User: The target is gluconate 5-dehydrogenase from Pseudomonadota.

Target sequence: MSALFDLTGKTALVTGSARGLGFAYAEGLAAAGARVILNDIRETLLAESVDALASKGYSAHGAAFDVTSEEAIEKAFAELDAQDIHVDILINNAGIQYRKPMVELELEKLAKSD

Starting antibody Fv, numbered sequentially along each chain: VH: EVQLQESGPSLVKPSQTLSLTCSVTGDSVSSREWSWIRKFPGNKLEYMGYIDNEGNTLYHPSLKSRISITRDTSKNQYYLQLNSVTTEDTATYYCASPWSLVWGAGTTVTVSS VL: DIVLTQSPATLSVTPGDSVSLSCRASQSVGINLHWYQQKSHESPRLLIKYTLLLNSGIPSRFSGSGSGTDFTLSINSVETEDFGMYFCQQIFTPLQTFGGGTKLEIK

Backbone model:
Amino acid sequence: MSALFDLTGKTALVTGSARGLGFAYAEGLAAAGARVILNDIRETLLAESVDALASKGYSAHGAAFDVTSEEAIEKAFAELDAQDIHVDILINNAGIQYRKPMVELELEKLAKSD
Amino acid sequence: EVQLQESGPSLVKPSQTLSLTCSVTGDSVSSREWSWIRKFPGNKLEYMGYIDNEGNTLYHPSLKSRISITRDTSKNQYYLQLNSVTTEDTATYYCASPWSLVWGAGTTVTVSS
Amino acid sequence: DIVLTQSPATLSVTPGDSVSLSCRASQSVGINLHWYQQKSHESPRLLIKYTLLLNSGIPSRFSGSGSGTDFTLSINSVETEDFGMYFCQQIFTPLQTFGGGTKLEIK
Repeated sequence: MSALFDLTGKTALVTGSARGLGFAYAEGLAAAGARVILNDIRETLLAESVDALASKGYSAHGAAFDVTSEEAIEKAFAELDAQDIHVDILINNAGIQYRKPMVELELEKLAKSD
Repeated sequence: EVQLQESGPSLVKPSQTLSLTCSVTGDSVSSREWSWIRKFPGNKLEYMGYIDNEGNTLYHPSLKSRISITRDTSKNQYYLQLNSVTTEDTATYYCASPWSLVWGAGTTVTVSS
Repeated sequence: DIVLTQSPATLSVTPGDSVSLSCRASQSVGINLHWYQQKSHESPRLLIKYTLLLNSGIPSRFSGSGSGTDFTLSINSVETEDFGMYFCQQIFTPLQTFGGGTKLEIK
């Protein structure tokens, strides 16, 4: 990827990212140099998606928590904070019916390629 | 497919520097994180550290004063240097691809007078 | 650092027995845990990726389960080639760590 779209040193969390559009977002961010944390409550699918990105040499990890549960979200972020992992980019991709952006990032910056 | 091959001396004297080479095929040493791992005679494994695509390194805290991981992109190799070795550094040394998905065959290094 | 504690340290069984090996993390690692087998004089053999995924070429009698802090490697009907050392490894943090191992030996 060109130096114009470089996310090296950034950590991104993409909710609902084991399949579909969320996975495509996660792969794009990883190809731009970001550490990506994939999320899905379906643990086997999550493991497969993390393995797919890691096999390409990308920095990818899995976090299996329910984004509709405030308690699960708080626990997941506390676990990341305990390891000094600070999410710089949050893509809230977990389904249209949830339309509750946690922090909506400027997606046009991510879509600006080459 | 990615393959890794360790090379270097099998015997090093105490107080000397251990130097090992990892030759990488099937991928570029400059495009991903590449690591060194060692296994002690008692079967304990230790993740020693890595070098990333920008040349930045991360090292195990117990090794920070003695370890250096470097690379040569023209040879597609990366290197381990461990200074001031003692007999406690006797181990089998492995190079590994990102996230330890692929390992080299390993090279056994004995530190002895 | 995330400490991985494996138990038992040694497990003695007869071929045909089914066994479970435990790995516990001092902090949650999610699904970011690998299992390895290592026989004498061999490189570690990756068995299970990301807690759940059987690696290519590994017999289906091996399986993994767990998440967060508690993980299990199961072997259904142990075969004679299964004796050796088993390690877990967390890959959640950049400074990765290994468990101390479980020796699976013939009774």

Reply: Nothing here has been assayed, so all structures and changes in binding are model predictions.

User: What does G to Y at position 30 of VL do?

Reply: It makes a far better predicted binder. This CDR-L1 glycine has no steady contact with the target, whereas tyrosine lies against the target's A63 and E79 and hydrogen-bonds to E79 and the A76 backbone. Nearby contacts shift: VL S28 trades its bond to the target's E79 for one to Q83, and VL Q27 loses its bond to Q83. The gain probably comes from filling unused space between a target strand and helix. This variant becomes the parent sequence.

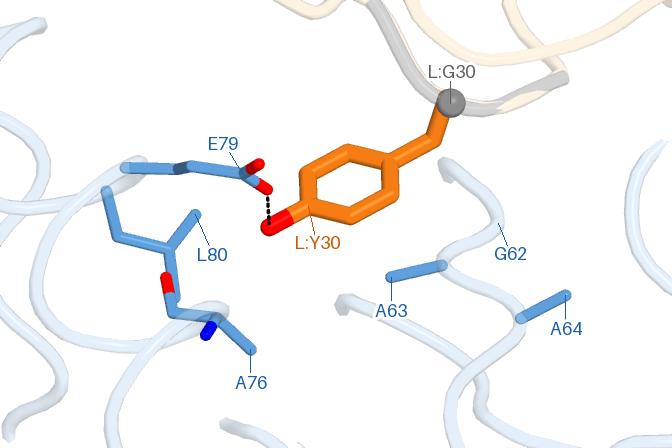
VL G to Y at position 30 near target A63, A76 and E79, with the old side chain gray, the new one orange and target residues blue. The close-ups each come from a single predicted structure, whose polar contacts are dashed; the discussion ignores those that don't recur across predictions.

User: And I to V at position 91 of VL?

Reply: Predicted binding is about the same. This CDR-L3 residue hydrogen-bonds to the target's H61 through its backbone, which valine does just as isoleucine does. The parent sequence keeps I91.

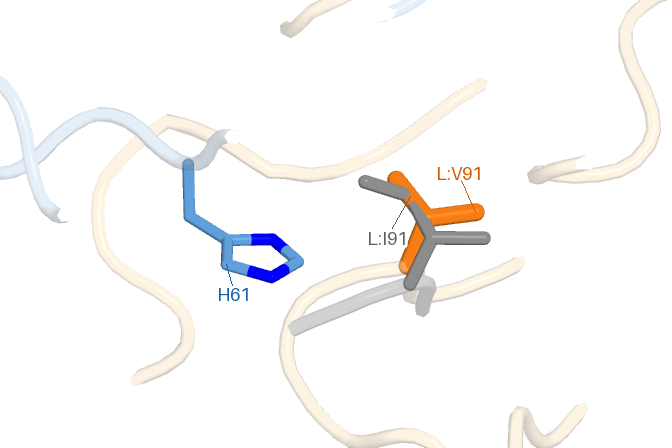
VL I to V at position 91, beside target H61.

User: What about Y to S at position 30 of VL?

Reply: That is a predicted loss. Serine hydrogen-bonds to the target backbone at G62 and A64, but gives up tyrosine's packing against A63 and E79 and its bonds to A76 and E79. A small polar side chain apparently cannot make up for the space left empty, so Y30 stays.

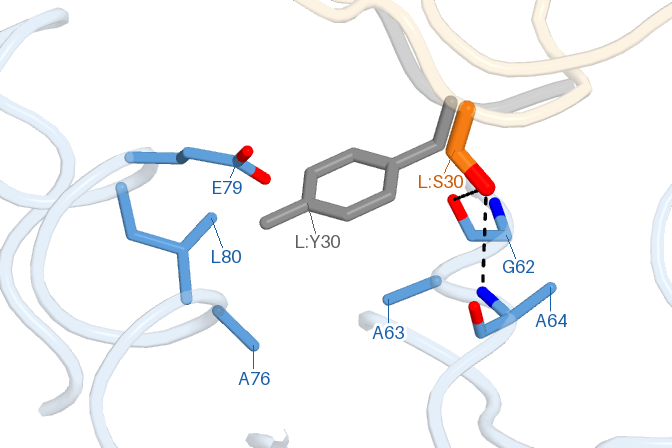
VL Y to S at position 30, with target G62, A63, A64 and E79.

User: How does W to N at position 99 of VH fare?

Reply: The variant is a better predicted binder. In CDR-H3, tryptophan rests against the target's A54, S59 and H61 and bonds to the Y58 backbone. Asparagine retains only the A54 contact and the Y58 bond. Elsewhere, VH D52 and E54 reach the target's T8 and D6, and VL Y50 bonds to the target's A60 backbone, while VH R32 loses some contact. Removing the bulky ring may let the two surfaces settle together differently. The parent sequence now carries VH N99 along with VL Y30.

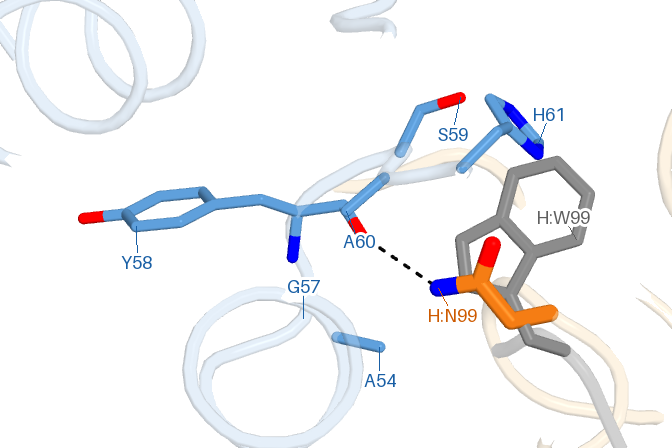
VH W to N at position 99, with target A54, Y58, S59 and H61.

User: What happens with N to Q at position 56 of VH?

Reply: There is no real predicted change. This CDR-H2 asparagine only grazes the target's T8, and glutamine finds no lasting partner. VH E54 also loses touch with the target's D6, at no evident cost. The parent sequence is unchanged.

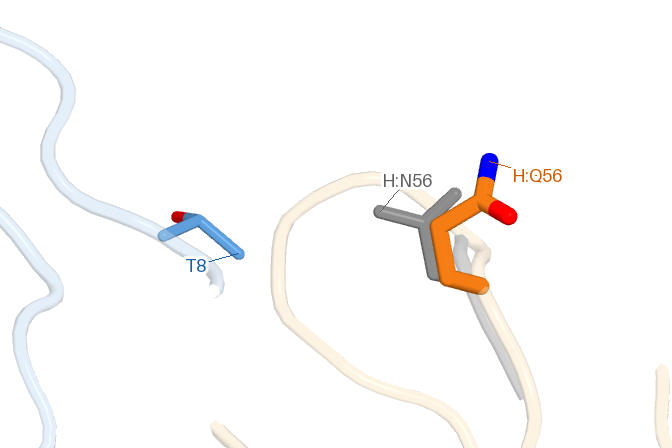
VH N to Q at position 56, near target T8.

User: And Q to Y at position 27 of VL?

Reply: Predicted binding holds level. The CDR-L1 glutamine leans on the target's Q83, and tyrosine covers both A82 and Q83. However, VL S28 and F92 lose their contacts with Q83, which may offset the added surface. Q27 is kept.

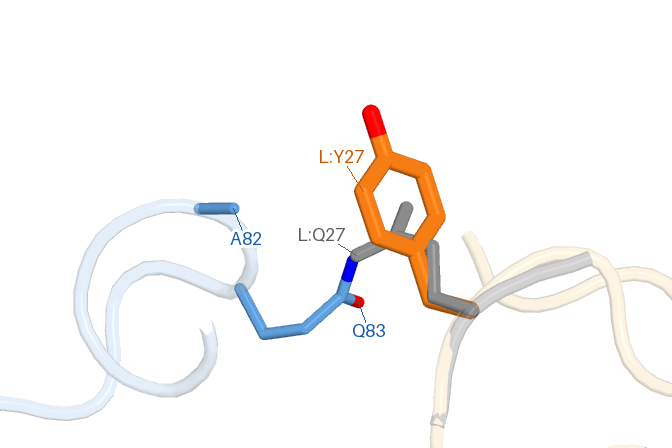
VL Q to Y at position 27, with target A82 and Q83.

User: What does Y to L at position 50 of VH do?

Reply: It is neutral in the prediction. Tyrosine and leucine alike only brush the target's R35, so this CDR-H2 position seems to have little to lose. The mutation is not carried forward.

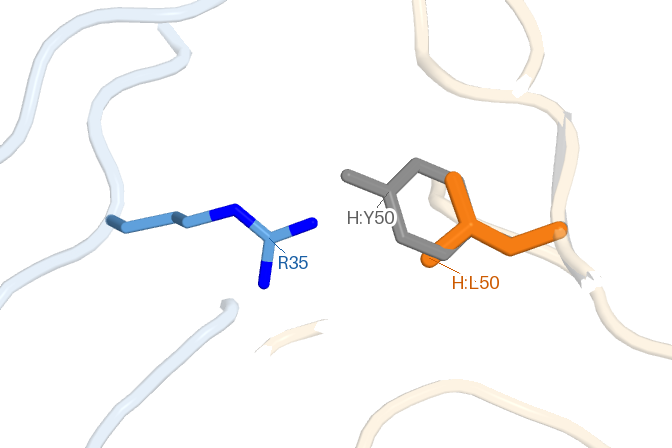
VH Y to L at position 50, near target R35.

User: How about Y to Q at position 30 of VL?

Reply: The variant is about as good a predicted binder as the parent sequence. In that sequence, tyrosine packs against the target's A63 and bonds to E79. Glutamine keeps the A63 contact and bonds to the A64 backbone instead. Unlike serine, it still packs on A63, which suggests that reach matters more than an aromatic ring. Y30 remains.

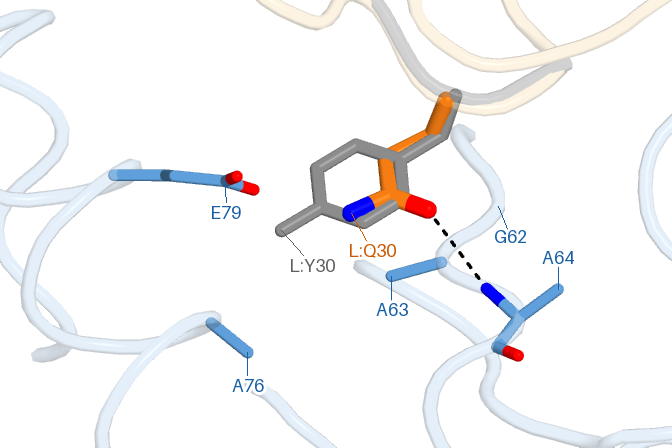
VL Y to Q at position 30, with target A63, A64 and E79.

User: And S to G at position 28 of VL?

Reply: Neither a gain nor a loss is predicted. This CDR-L1 residue bonds to the target's Q83 through its main chain, and glycine preserves that bond. The serine hydroxyl appears dispensable, though the parent sequence retains it.

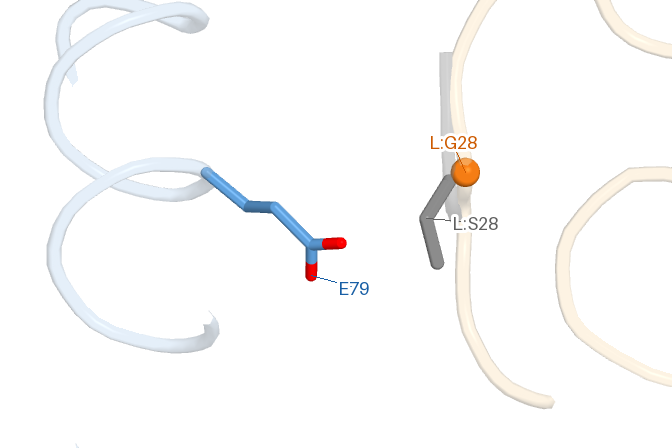
VL S to G at position 28, near target E79.

User: What comes of F to L at position 92 of VL?

Reply: Predicted binding is essentially unchanged. The CDR-L3 phenylalanine nestles among the target's H61, L80, Q83 and I85, while leucine holds on to I85 alone. The contacts do not explain why so little is lost, though a nonpolar side chain may be enough here. F92 stays.

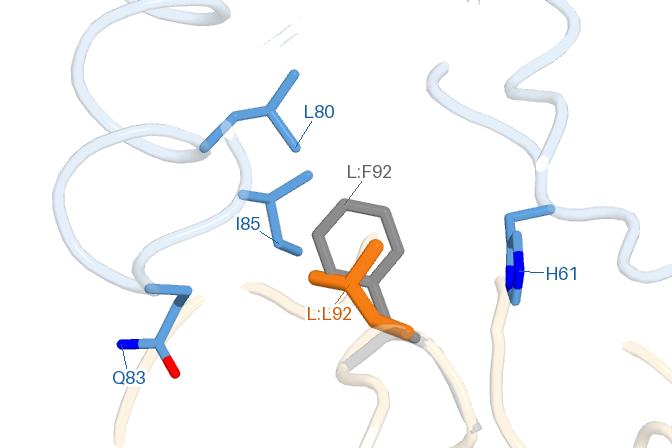
VL F to L at position 92, with target H61, L80, Q83 and I85.

User: What about L to N at position 53 of VL?

Reply: It comes out even in the prediction. The CDR-L2 leucine lies along a target helix at A47, E48 and D51. Asparagine still touches A47 and hydrogen-bonds to its backbone and to D51. Polar bonds seem to substitute for the lost packing on this partly acidic surface. The parent sequence keeps leucine.

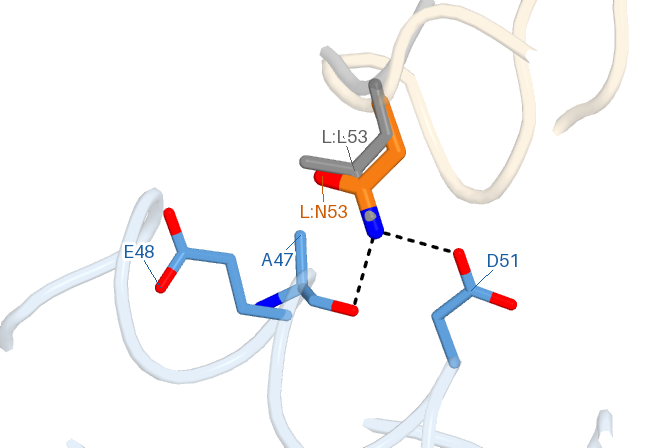
VL L to N at position 53, with target A47, E48 and D51.

User: And N to V at position 56 of VH?

Reply: No appreciable change is predicted. Valine, like glutamine, drops asparagine's faint contact with the target's T8. VH D52 and E54 also let go of the target's T8 and D6, while VH R32 regains a bond to the target's G57 backbone. This CDR-H2 edge looks loosely engaged, and N56 stays.

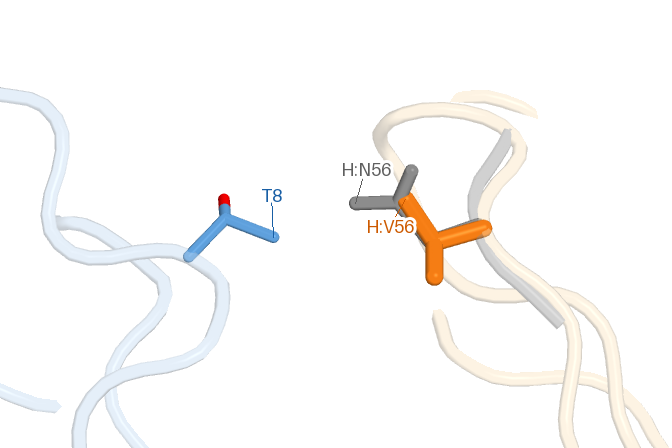
VH N to V at position 56, near target T8.

User: How does F to K at position 92 of VL do?

Reply: It is a far poorer predicted binder. Lysine touches the target's Q83 and I85 and even bonds to Q83, but loses phenylalanine's contacts with H61 and L80. Leucine loses those too without harm, so the likelier cause is a positive charge placed in a largely nonpolar patch. New hydrogen bonds from VH N99 and VL Q27 do not compensate. The parent sequence keeps F92.

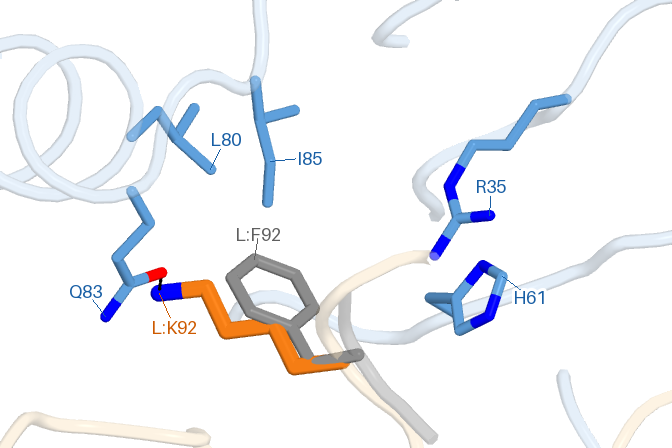
VL F to K at position 92, with target H61, L80, Q83 and I85.

User: What does Y to W at position 30 of VL give?

Reply: It gives a comparable predicted binder. Tryptophan loses tyrosine's bond to the target's E79 but spreads over A63, A64, A76 and L80. Broader nonpolar packing seems to balance the missing bond, in line with this site favoring a sizeable side chain. Tyrosine is retained.

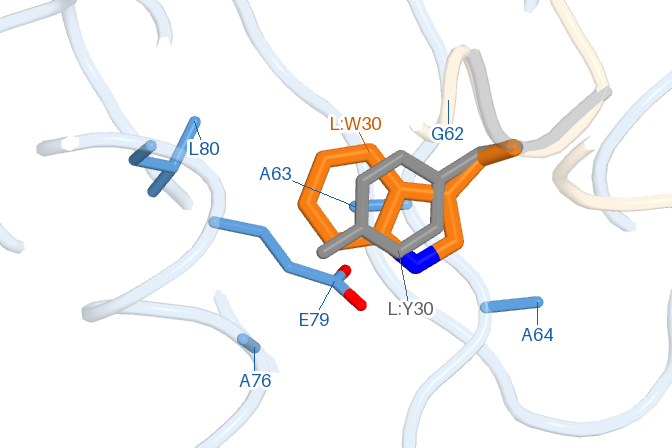
VL Y to W at position 30, with target A63, A64, A76 and L80.

User: And Q to R at position 27 of VL?

Reply: Predicted binding barely moves. Arginine rests against the target's Q83 as glutamine does, and its charge finds no salt bridge. VL F92 slips off the target's H61 without evident penalty. The parent sequence stays as it is.

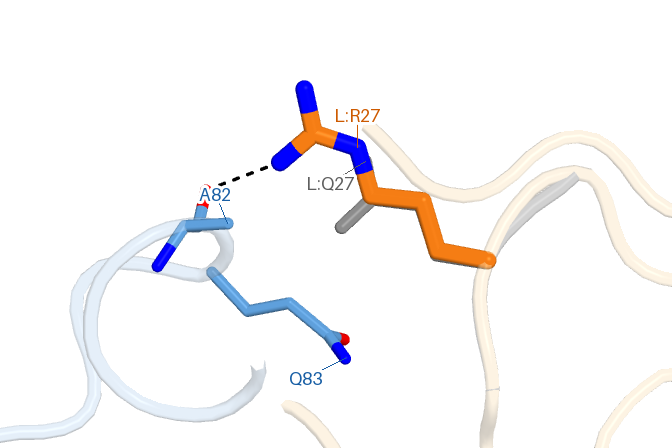
VL Q to R at position 27, with target A82 and Q83.

User: What about I to V at position 31 of VL?

Reply: The prediction is much the same. The CDR-L1 isoleucine touches the target's L46, A47 and G62, and the shorter valine keeps A47 and G62. The contacts that VH D52, VH E54 and VL Y50 gained with VH N99 also disappear, so they may not be what explains that earlier gain. I31 is kept.

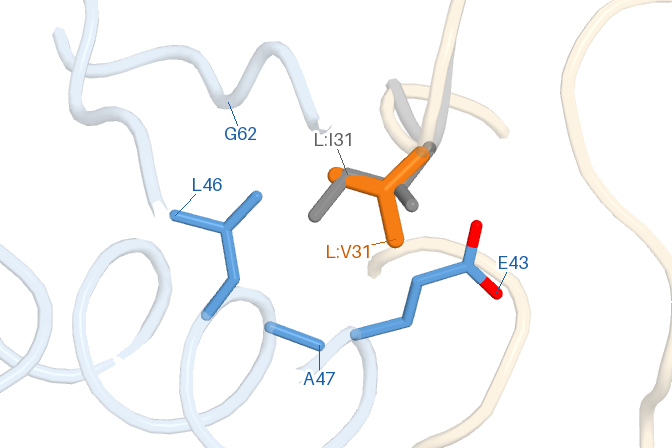
VL I to V at position 31, with target L46, A47 and G62.

User: What happens with N to R at position 32 of VL?

Reply: The result is a large predicted loss. This CDR-L1 asparagine sits against the target's H61 and hydrogen-bonds to the G62 backbone. With arginine, no reliable bound arrangement emerges, so its contacts cannot be described. A long, charged side chain plausibly does not fit so close to the target strand. N32 stays.

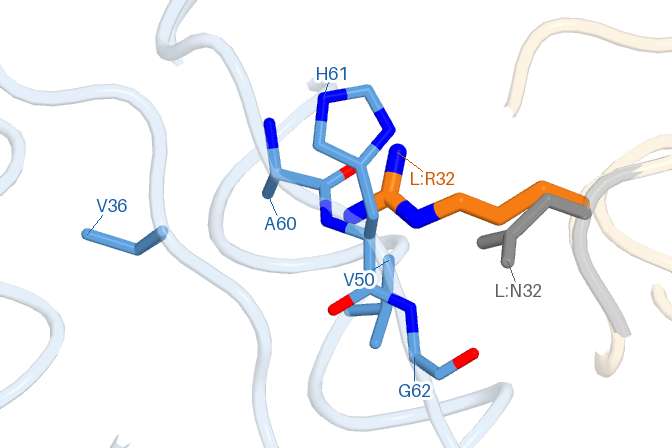
VL N to R at position 32, laid onto the parent sequence's pose, with target V50, H61 and G62.

User: And L to V at position 52 of VL?

Reply: Predicted binding is on a par with the parent sequence. The CDR-L2 leucine touches the target's E43 and T44, and valine touches only T44. The E43 contact seems to matter little, and the mutation is not adopted.

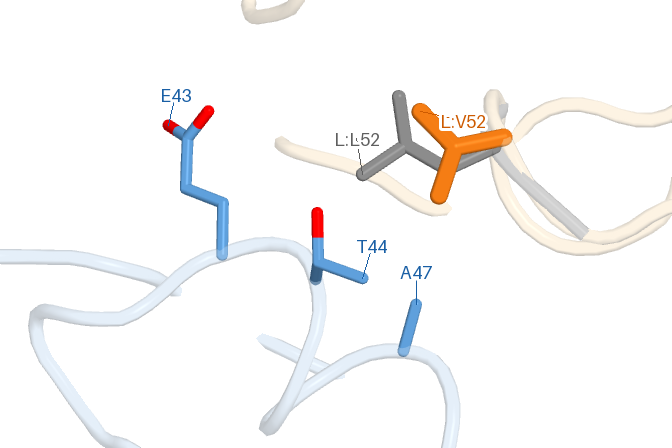
VL L to V at position 52, with target E43, T44 and A47.

User: Which design is best overall, and what does this target want from a binder?

Reply: The best combines G to Y at position 30 of VL with W to N at position 99 of VH. It is a far better predicted binder than the start, with a confidently modelled interface.

Final sequence: VH: EVQLQESGPSLVKPSQTLSLTCSVTGDSVSSREWSWIRKFPGNKLEYMGYIDNEGNTLYHPSLKSRISITRDTSKNQYYLQLNSVTTEDTATYYCASPNSLVWGAGTTVTVSS VL: DIVLTQSPATLSVTPGDSVSLSCRASQSVYINLHWYQQKSHESPRLLIKYTLLLNSGIPSRFSGSGSGTDFTLSINSVETEDFGMYFCQQIFTPLQTFGGGTKLEIK

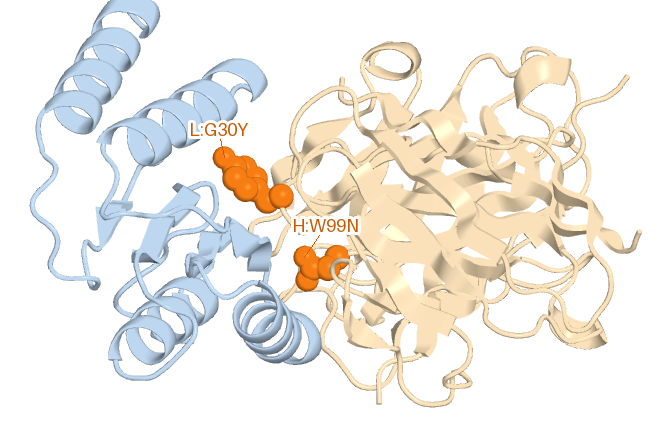
The whole final complex, with the target pale blue, the binder pale orange and the side chains that differ from the start as orange spheres.

The predictions favor an interface carried mostly by VL, across the target's A60 to A63 strand and its neighboring helices. VL position 30 wants a side chain big enough to pack on the target's A63: tyrosine, glutamine and tryptophan all serve, while glycine and serine fall short. VL position 92 wants a nonpolar residue, phenylalanine or leucine, by the target's I85. VL position 32 is best left as asparagine, bonded to the target's G62 backbone. At VH position 99, asparagine is preferred to bulky tryptophan and keeps the bond to the target's Y58 backbone.

VL K49 and Y50 also engage the target's D51, by a salt bridge and packing respectively, but no variant tests them. VL positions 27, 28, 31, 52, 53 and 91 and VH positions 50 and 56 tolerate the mutations tried, with no predicted gain. Above all, the predictions argue against lysine at VL position 92, arginine at VL position 32 and a tiny side chain at VL position 30.